Student: The target is a glyoxalase/bleomycin resistance protein/dioxygenase, with this sequence: MKRFHIALAVANLDVSIDDYSRRLGQPPSAVVPGQYAMWRTDLLNFSINEKPEQAGQLRHVGFEDDFVDGYSSSVDVNGLEWELFSAAEQDRRIVGTYGVPVKR

The starting design is a 69-residue minibinder: SNNGFQSPAARKIVKEMIKEVIKANKEYLKRLEKKLKEEGGKNKERKEKIKGIKNVISFLRSLLRDHLP

This is the structural model for those sequences.
């Protein structure tokens, strides 16, 4: 399974969770209070971080791919950061970094 | 380097990528809608997938409008 990944900085996490959950028609797959939320749909992996100074900026893009082992990132000639990771690796990093279980 | 999509070039690439993802989701939606019709409209899982894809398309359009005008 493969999902396009987009990461967005937001000013207020709780307000953003309410808004994006309504738009996506589902609750987040993972929430780290005051810091982070992520939604997985069939073809989209969308995440937000609470970073008021950067609110409204897309932080990076990438692909979630079940056939990839681990996590990697690179920066292209235009300065755009691309991430590549499996859903399992993303889950492990959310748990390891934030100590919060991820809903699959 | 221009991190965080601040450069005009990076913003343009991300806008085009989102447009391509919307296009891919619309093509996928058409295929699932065709399959549901062939099934007589009686596949709950396919109905939920169709609803989810429509929500994703609408959401991506809102990102283009609100964050990448």
């Amino acid at each position: 399974m493969k999902r396009f990944h987009i990461a967005l900085a937001v000013a207020n996490l709780d307000v953003s969770i309410d808004d994006y959950s309504r738009r996506l028609g589902q609750p987040p797959s993972a929430v780290v209070p005051g810091q982070y939320a992520m939604w997985r749909t069939d073809l989209l992996n969308f995440s937000i971080n609470e970073k008021p100074e950067q609110a409204g900026q897309l932080r990076h893009v990438g692909f979630e791919d079940d056939f990839v082992d681990g996590y990697s990132s690179s920066v292209d000639v235009n300065g755009l950061e691309w991430e590549l990771f499996s859903a399992a690796e993303q889950d492990r990093r959310i748990v390891g970094t934030y100590g919060v279980p991820v809903k699959r | 380097s221009n991190n965080g999509f601040q450069s005009p070039a990076a913003r343009k690439i991300v806008k085009e990528m989102i447009k391509e993802v919307i296009k891919a989701n619309k093509e996928y939606l058409k295929r699932l809608e065709k399959k549901l019709k062939e099934e007589g409209g009686k596949n709950k899982e396919r109905k939920e997938k169709i609803k989810g894809i429509k929500n994703v398309i609408s959401f991506l359009r809102s990102l283009l409008r609100d964050h990448l005008p």

What is the site like?

Tutor: It is largely hydrophobic. The target's strands supply Phe4, Ile6, Leu44, Phe46, Leu80 and Trp82, with helical Tyr20, Arg23 and Leu24 alongside and polar loop residues such as Thr41, Asp42 and Asn78 nearby. The binder meets it with two helices and its terminal loops. All structures and binding effects here are computed estimates, untested by experiment.

Student: What does the binder replacement Phe59Ala do?

Tutor: Predicted affinity decreases sharply. Phe59, on the second helix, rests against target Tyr20, Arg23, Leu24, Leu44 and Phe46. With alanine the binder cannot be placed reliably, probably because a methyl group leaves that pocket empty. The start remains the working design.

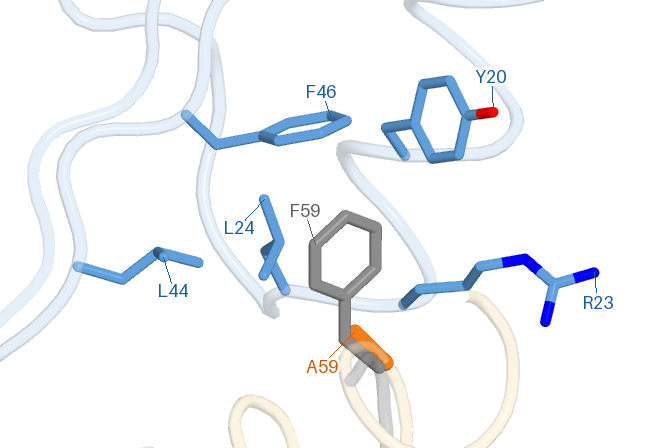
Phe59Ala beside target Tyr20, Arg23, Leu24, Leu44 and Phe46, with the old side chain gray, the new one orange and target residues blue. Only one of the repeated predictions is pictured each time, with dashes for its possible hydrogen bonds; the discussion ignores those that don't recur across predictions.

Student: And Met17Glu, Phe59Met and Leu63Asp together?

Tutor: That design ranks far lower, with no dependable pose. Met17, on the first helix, lay against target Phe4, Phe63 and Trp82, while Leu63 grazed target Ile6 and Phe46. Burying acids there would be costly, but the ring at 59 is also gone, so the causes are entangled.

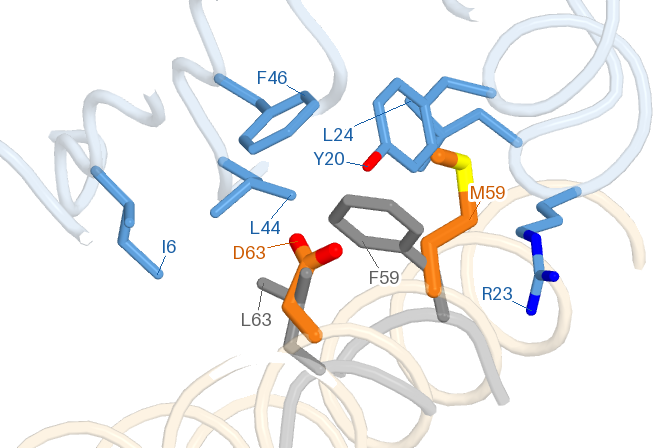
Phe59Met and Leu63Asp, overlaid on the earlier pose, near target Ile6, Tyr20 and Phe46.

Student: What about Ala9Val, Ala10Gly and Val56Met?

Tutor: The modelled interaction gets weaker, and the pose becomes uncertain. Both alanines sat by target Asn78, and Val56 against target Thr41 and Leu44. Glycine may loosen the first helix, or the larger side chains may crowd their neighbors.

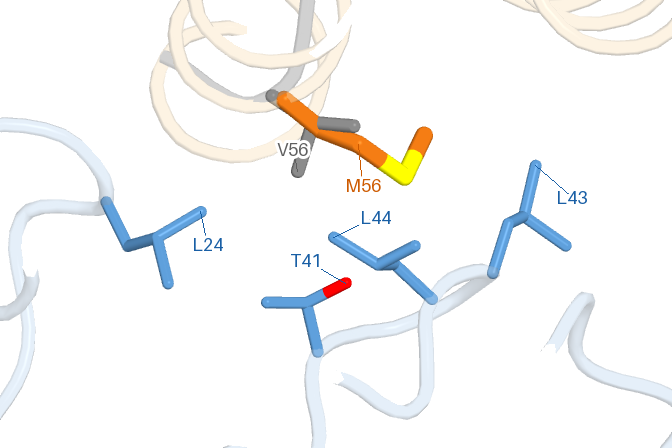
Val56Met with target Leu24, Thr41, Leu43 and Leu44.

Student: How do Asn2Ile, Phe5Trp and Phe59Leu fare?

Tutor: They are predicted to impair binding. In the opening loop, Asn2 had no stable contact and Phe5 lay on target Leu58 and Leu80. Tryptophan adds bulk there while leucine removes it at 59, but without a trustworthy pose neither can be singled out.

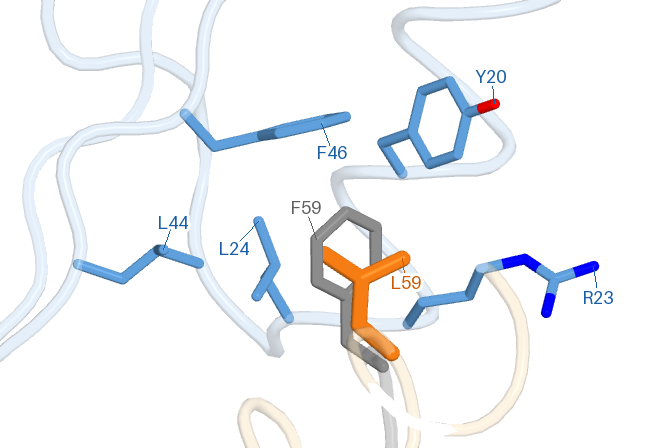
Phe59Leu among target Tyr20, Arg23, Leu24, Leu44 and Phe46.

Student: Does Gly4Ala change anything?

Tutor: Predicted binding is essentially unchanged. The loop glycine only brushed target Gln57, Leu58 and Arg59, and alanine makes no lasting contact, so little seems to be at stake. Gly4 stays.

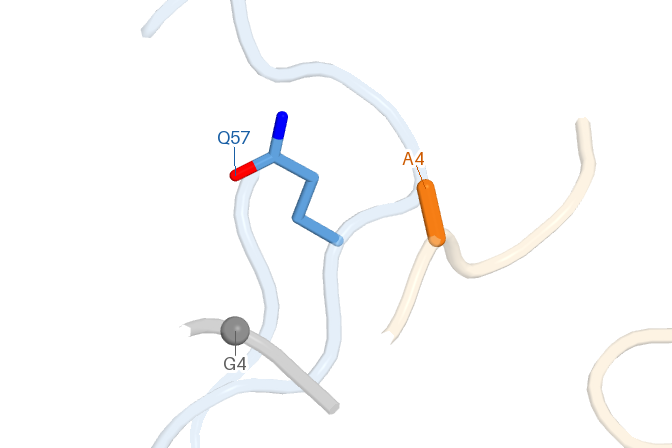
Gly4Ala near target Gln57, with the old binder overlaid on the new pose.

Student: And Ala10Leu?

Tutor: It ranks lower. Ala10 just reached target Asn78, and with leucine the binder's position is unclear. A bulky group may be awkward where the first helix begins beside that target loop.

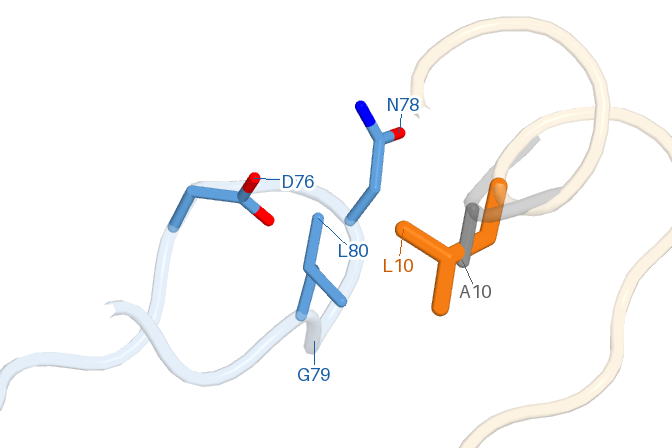
Ala10Leu beside target Asp76, Asn78, Gly79 and Leu80.

Student: What happens with Ala9Leu, Ile13Leu and Val56Tyr?

Tutor: Predicted binding is greatly reduced, and no convincing pose emerges. Ala9 met target Asn78, Ile13 skimmed Asn78, Leu80 and Trp82, and Val56 met Thr41 and Leu44. Positions 9 and 56 again grow together, so crowding is plausible at either.

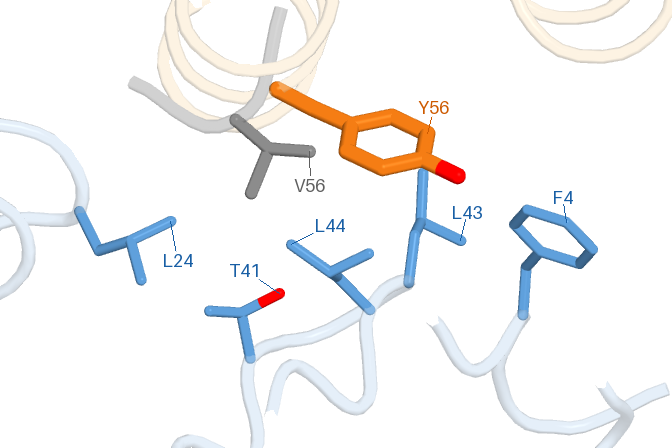
Val56Tyr with target Phe4, Leu24, Thr41, Leu43 and Leu44.

Student: How about Phe5Ile, Leu60Lys and Leu68Met?

Tutor: The modelled interaction gets much weaker, leaving the pose unresolved. Phe5 covered target Leu58 and Leu80, Leu60 touched target Leu44, and Leu68 in the tail touched target Leu58. A charged lysine facing leucine is a likely mismatch, though it is not tested alone.

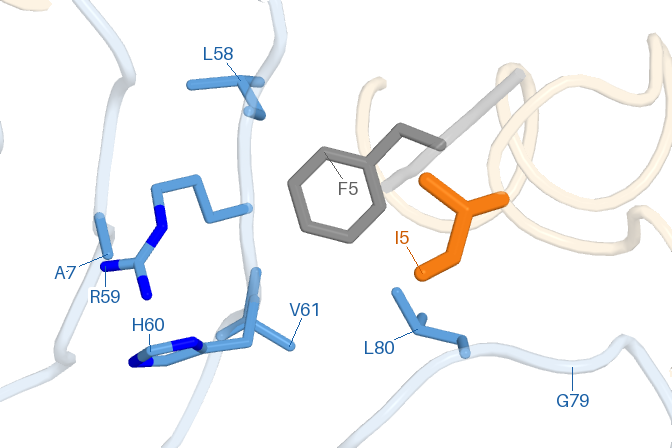
Phe5Ile, overlaid on the earlier pose, near target Leu58, Val61 and Leu80.

Student: What does Ile18Val do?

Tutor: It is predicted to improve binding, and becomes the working design. Ile18, on the first helix, pressed on target Ile6, whereas the shorter valine only grazes Phe4 and Ile6. Meanwhile binder Leu63 gains contact with target Ile6, and His67 with target Gly56. Trimming one helix may let the other settle closer.

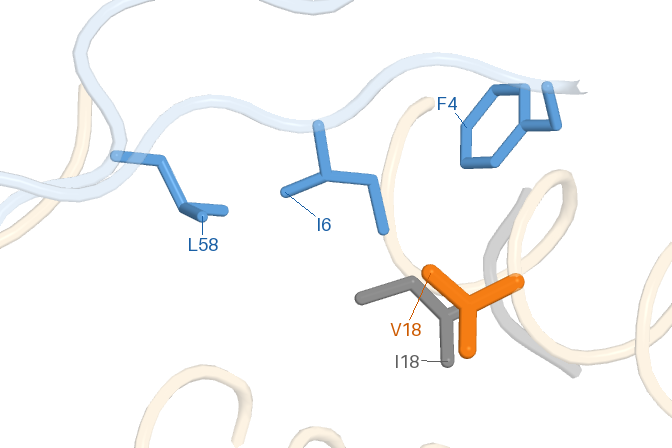
Ile18Val with target Phe4, Ile6 and Leu58.

Student: And Val21Ala, a turn along that helix?

Tutor: Predicted affinity increases substantially, so this is carried forward too. Alanine keeps valine's contact with target Phe4, and binder Val18 now rests on that ring as well, although Leu60 leaves target Leu44. The smaller side chain probably lets the helix sit more snugly over Phe4.

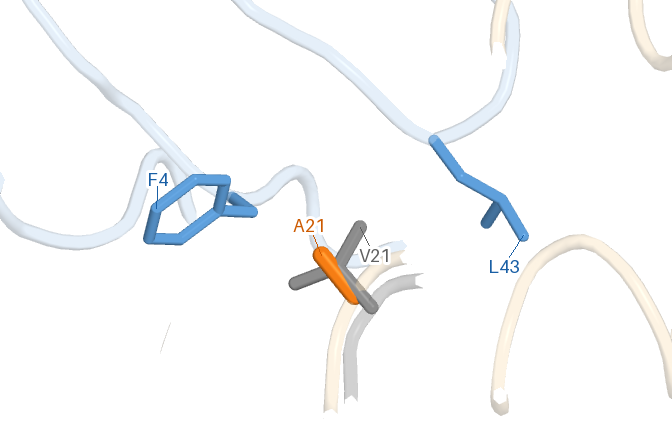
Val21Ala beside target Phe4 and Leu43.

Student: What about Ala9Arg, Phe59Ala and Leu68Phe?

Tutor: This design ranks far lower and has no reliable placement. Larger groups replace those that met target Asn78 and Leu58, and the pocket by target Tyr20 and Phe46 loses its ring. Phe59Ala alone caused a large drop earlier, so it may suffice here.

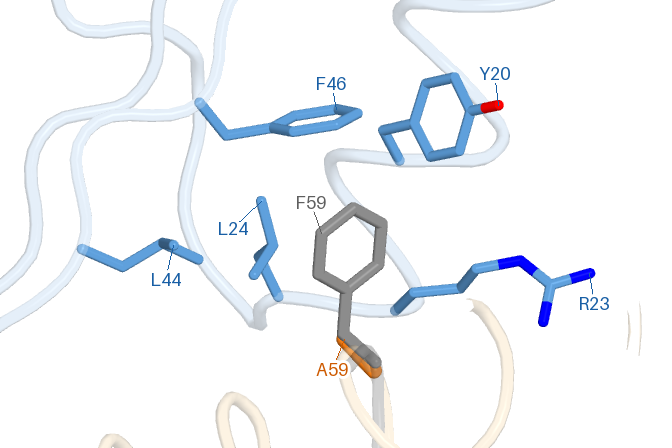
Phe59Ala facing target Tyr20, Arg23, Leu24, Leu44 and Phe46.

Student: How does Ala9Pro fare?

Tutor: It ranks about level, and Ala9 stays. Proline touches target Asn78 just as alanine did. It is compact, and a helix's first turn often accommodates it.

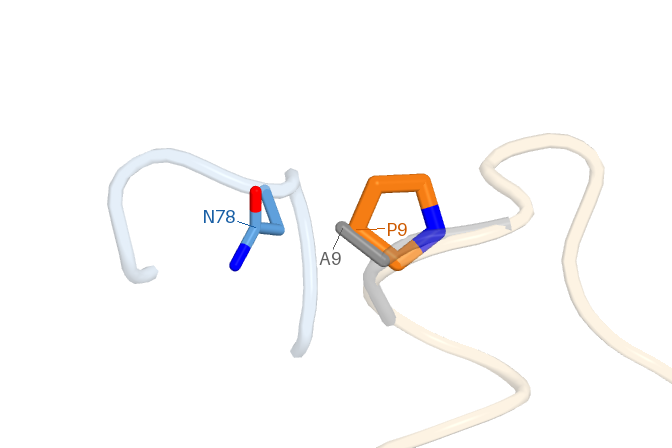
Ala9Pro next to target Asn78.

Student: And Asn3Thr, Ala10Leu and Phe59Leu?

Tutor: Predicted binding is strongly reduced. Position 3 still has no regular partner. Leu10 lies more fully on target Asn78 and Leu80, but binder Ala9 and Ile13 lose those respective contacts. Leu59 keeps target Tyr20, Leu24 and Phe46 while losing Arg23 and Leu44. Despite a new hydrogen bond from binder Asn55 to the target's Leu24 backbone, this suggests too much bulk at 10 and too little at 59.

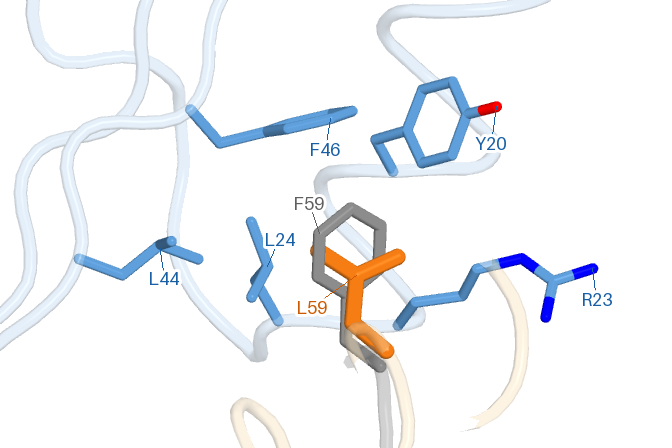
Phe59Leu with target Tyr20, Arg23, Leu24, Leu44 and Phe46.

Student: What does Lys49Arg do?

Tutor: Predicted affinity holds about steady, so the working design keeps lysine. On the second helix, lysine forms a salt bridge with target Asp42, and arginine does likewise. Either positive group appears to serve.

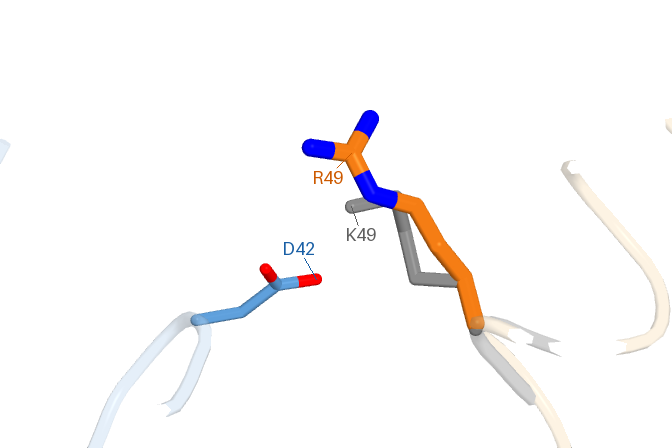
Lys49Arg opposite target Asp42.

Student: And Asn25Arg?

Tutor: The modelled interaction gets far weaker. Asn25, on the first helix, lay against target Leu43, and with arginine no clear pose is found. Its length or positive charge may suit that spot poorly, but the contacts cannot say.

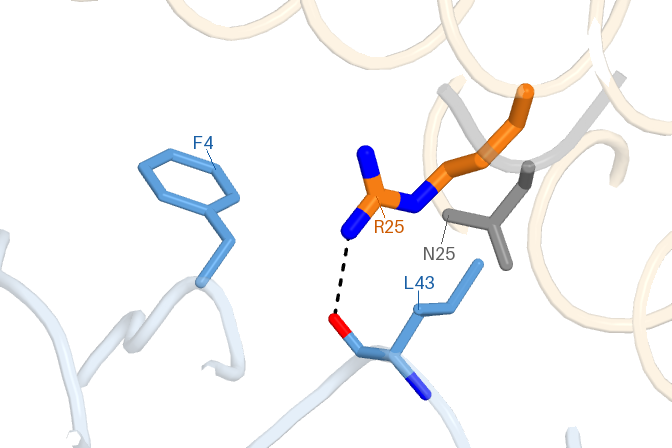
Asn25Arg near target Phe4 and Leu43.

Student: What about Ala10Asp, Tyr28Arg and Leu63Tyr?

Tutor: They are predicted to impair binding severely, and the pose is in doubt. Tyr28 hydrogen-bonded to target Asp42 while resting on it and Leu43, a dual role arginine may not reproduce. Aspartate also brings charge near target Leu80, and tyrosine adds bulk where Leu63 met target Ile6. Any of these could contribute.

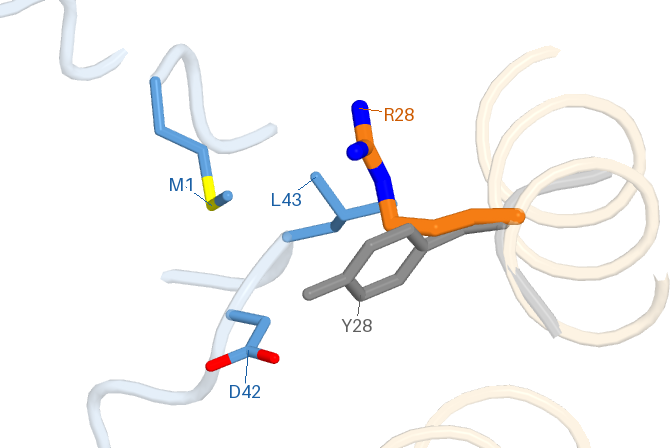
Tyr28Arg, overlaid on the earlier pose, by target Met1, Asp42 and Leu43.

Student: How do Ile13Val, Lys49Arg and Ile53Thr fare?

Tutor: Predicted binding is improved, and all three enter the working design. Val13 keeps isoleucine's contacts with target Leu80 and Trp82, Arg49 keeps the salt bridge to target Asp42, and position 53 has no consistent contact either way. Binder Met17 loses target Val61. Lys49Arg alone was neutral, which points toward the other replacements or the combination, but the contacts do not explain the gain.

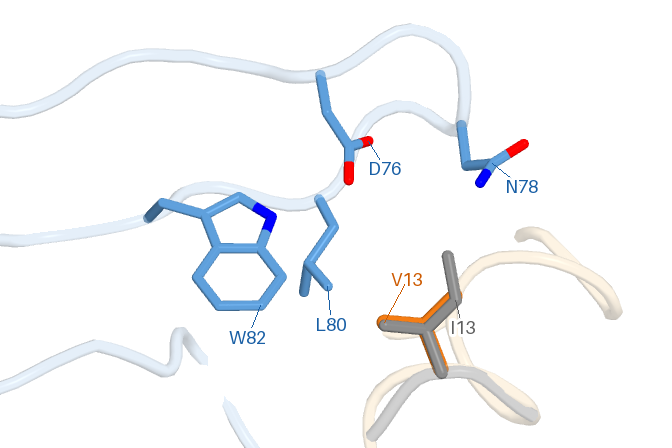
Ile13Val with target Asp76, Asn78, Leu80 and Trp82.

Student: And Gly4Ser, Asn25Glu and His67Phe?

Tutor: Predicted binding is about the same, so none is kept. Ser4 adds a hydrogen bond to the target's Arg59 backbone and touches Leu80 and Glu81, while Glu25 retains target Leu43. Phe67 lies on target Leu8, Gly56 and Leu58, but lacks histidine's hydrogen bond to the Gly56 backbone. Elsewhere, binder Ser7 bonds to the target's Asn78 backbone, Leu60 regains target Leu44, and Leu63 loses target Ile6. Gains and losses may cancel.

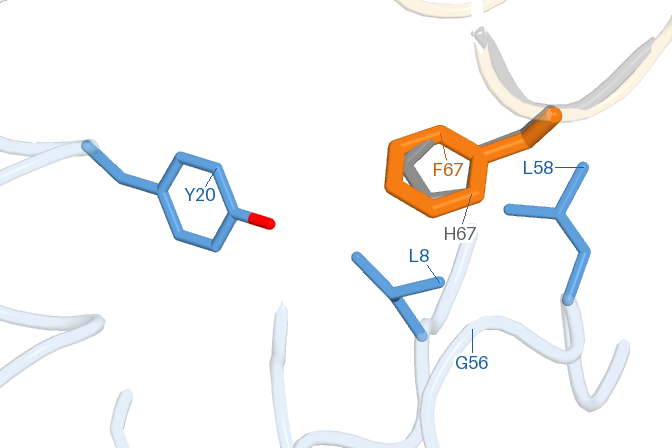
His67Phe among target Leu8, Tyr20, Gly56 and Leu58.

Student: What happens with Phe5Met, Val14Ala and Val56Thr?

Tutor: The design ranks higher and becomes the working design. Met5 trades phenylalanine's contact with target Leu58 for a backbone hydrogen bond to Gln57. Ala14 only skims target Val61 and Leu80, where valine rested. Thr56, similar to valine in shape, keeps target Leu44 and hydrogen-bonds to Thr41. Binder Ser7 bonds to the target's Asn78 backbone, and Ala10 and Leu60 gain contact with target Leu80 and Leu44, respectively. Closer seating and better polar matching may both help, but no replacement is isolated.

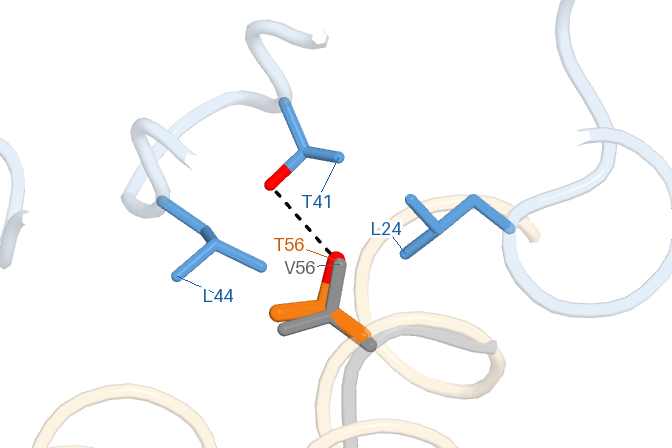
Val56Thr beside target Leu24, Thr41 and Leu44.

Student: Which design is best overall?

Tutor: That one. It ranks far above the start, with a confidently predicted interface, and carries Phe5Met, Ile13Val, Val14Ala, Ile18Val, Val21Ala, Lys49Arg, Ile53Thr and Val56Thr.

Its sequence is: SNNGMQSPAARKVAKEMVKEAIKANKEYLKRLEKKLKEEGGKNKERKERIKGTKNTISFLRSLLRDHLP

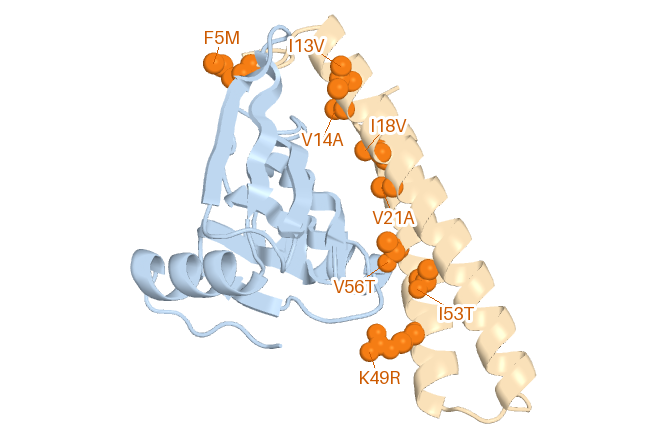
The final complex, with the target pale blue, the binder pale orange and side chains that differ from the start as orange spheres.

Student: So what does this target want from a binder?

Tutor: The predictions favor a large aromatic side chain at binder position 59, filling the pocket around target Tyr20, Leu24, Leu44 and Phe46. On the first helix they favor Met17 against target Phe4, Phe63 and Trp82, flanked by small hydrophobic residues. Val18 and Ala21 over target Phe4 have direct support, while Val13 and Ala14 have support only in combination. Binder Leu60, Leu63 and Leu68 cover target Leu44, Ile6 and Leu58.

Around that core, the best design pairs Tyr28 and a positive residue at 49 with target Asp42, Thr56 with target Thr41, and His67 and the opening loop with the target's backbone.

The predictions argue against shrinking Phe59, leucine at 10 and arginine at 25. Less certainly, since the evidence comes from grouped replacements, they disfavor bulk at 9 or 56 and charges at hydrophobic positions 17, 60 and 63.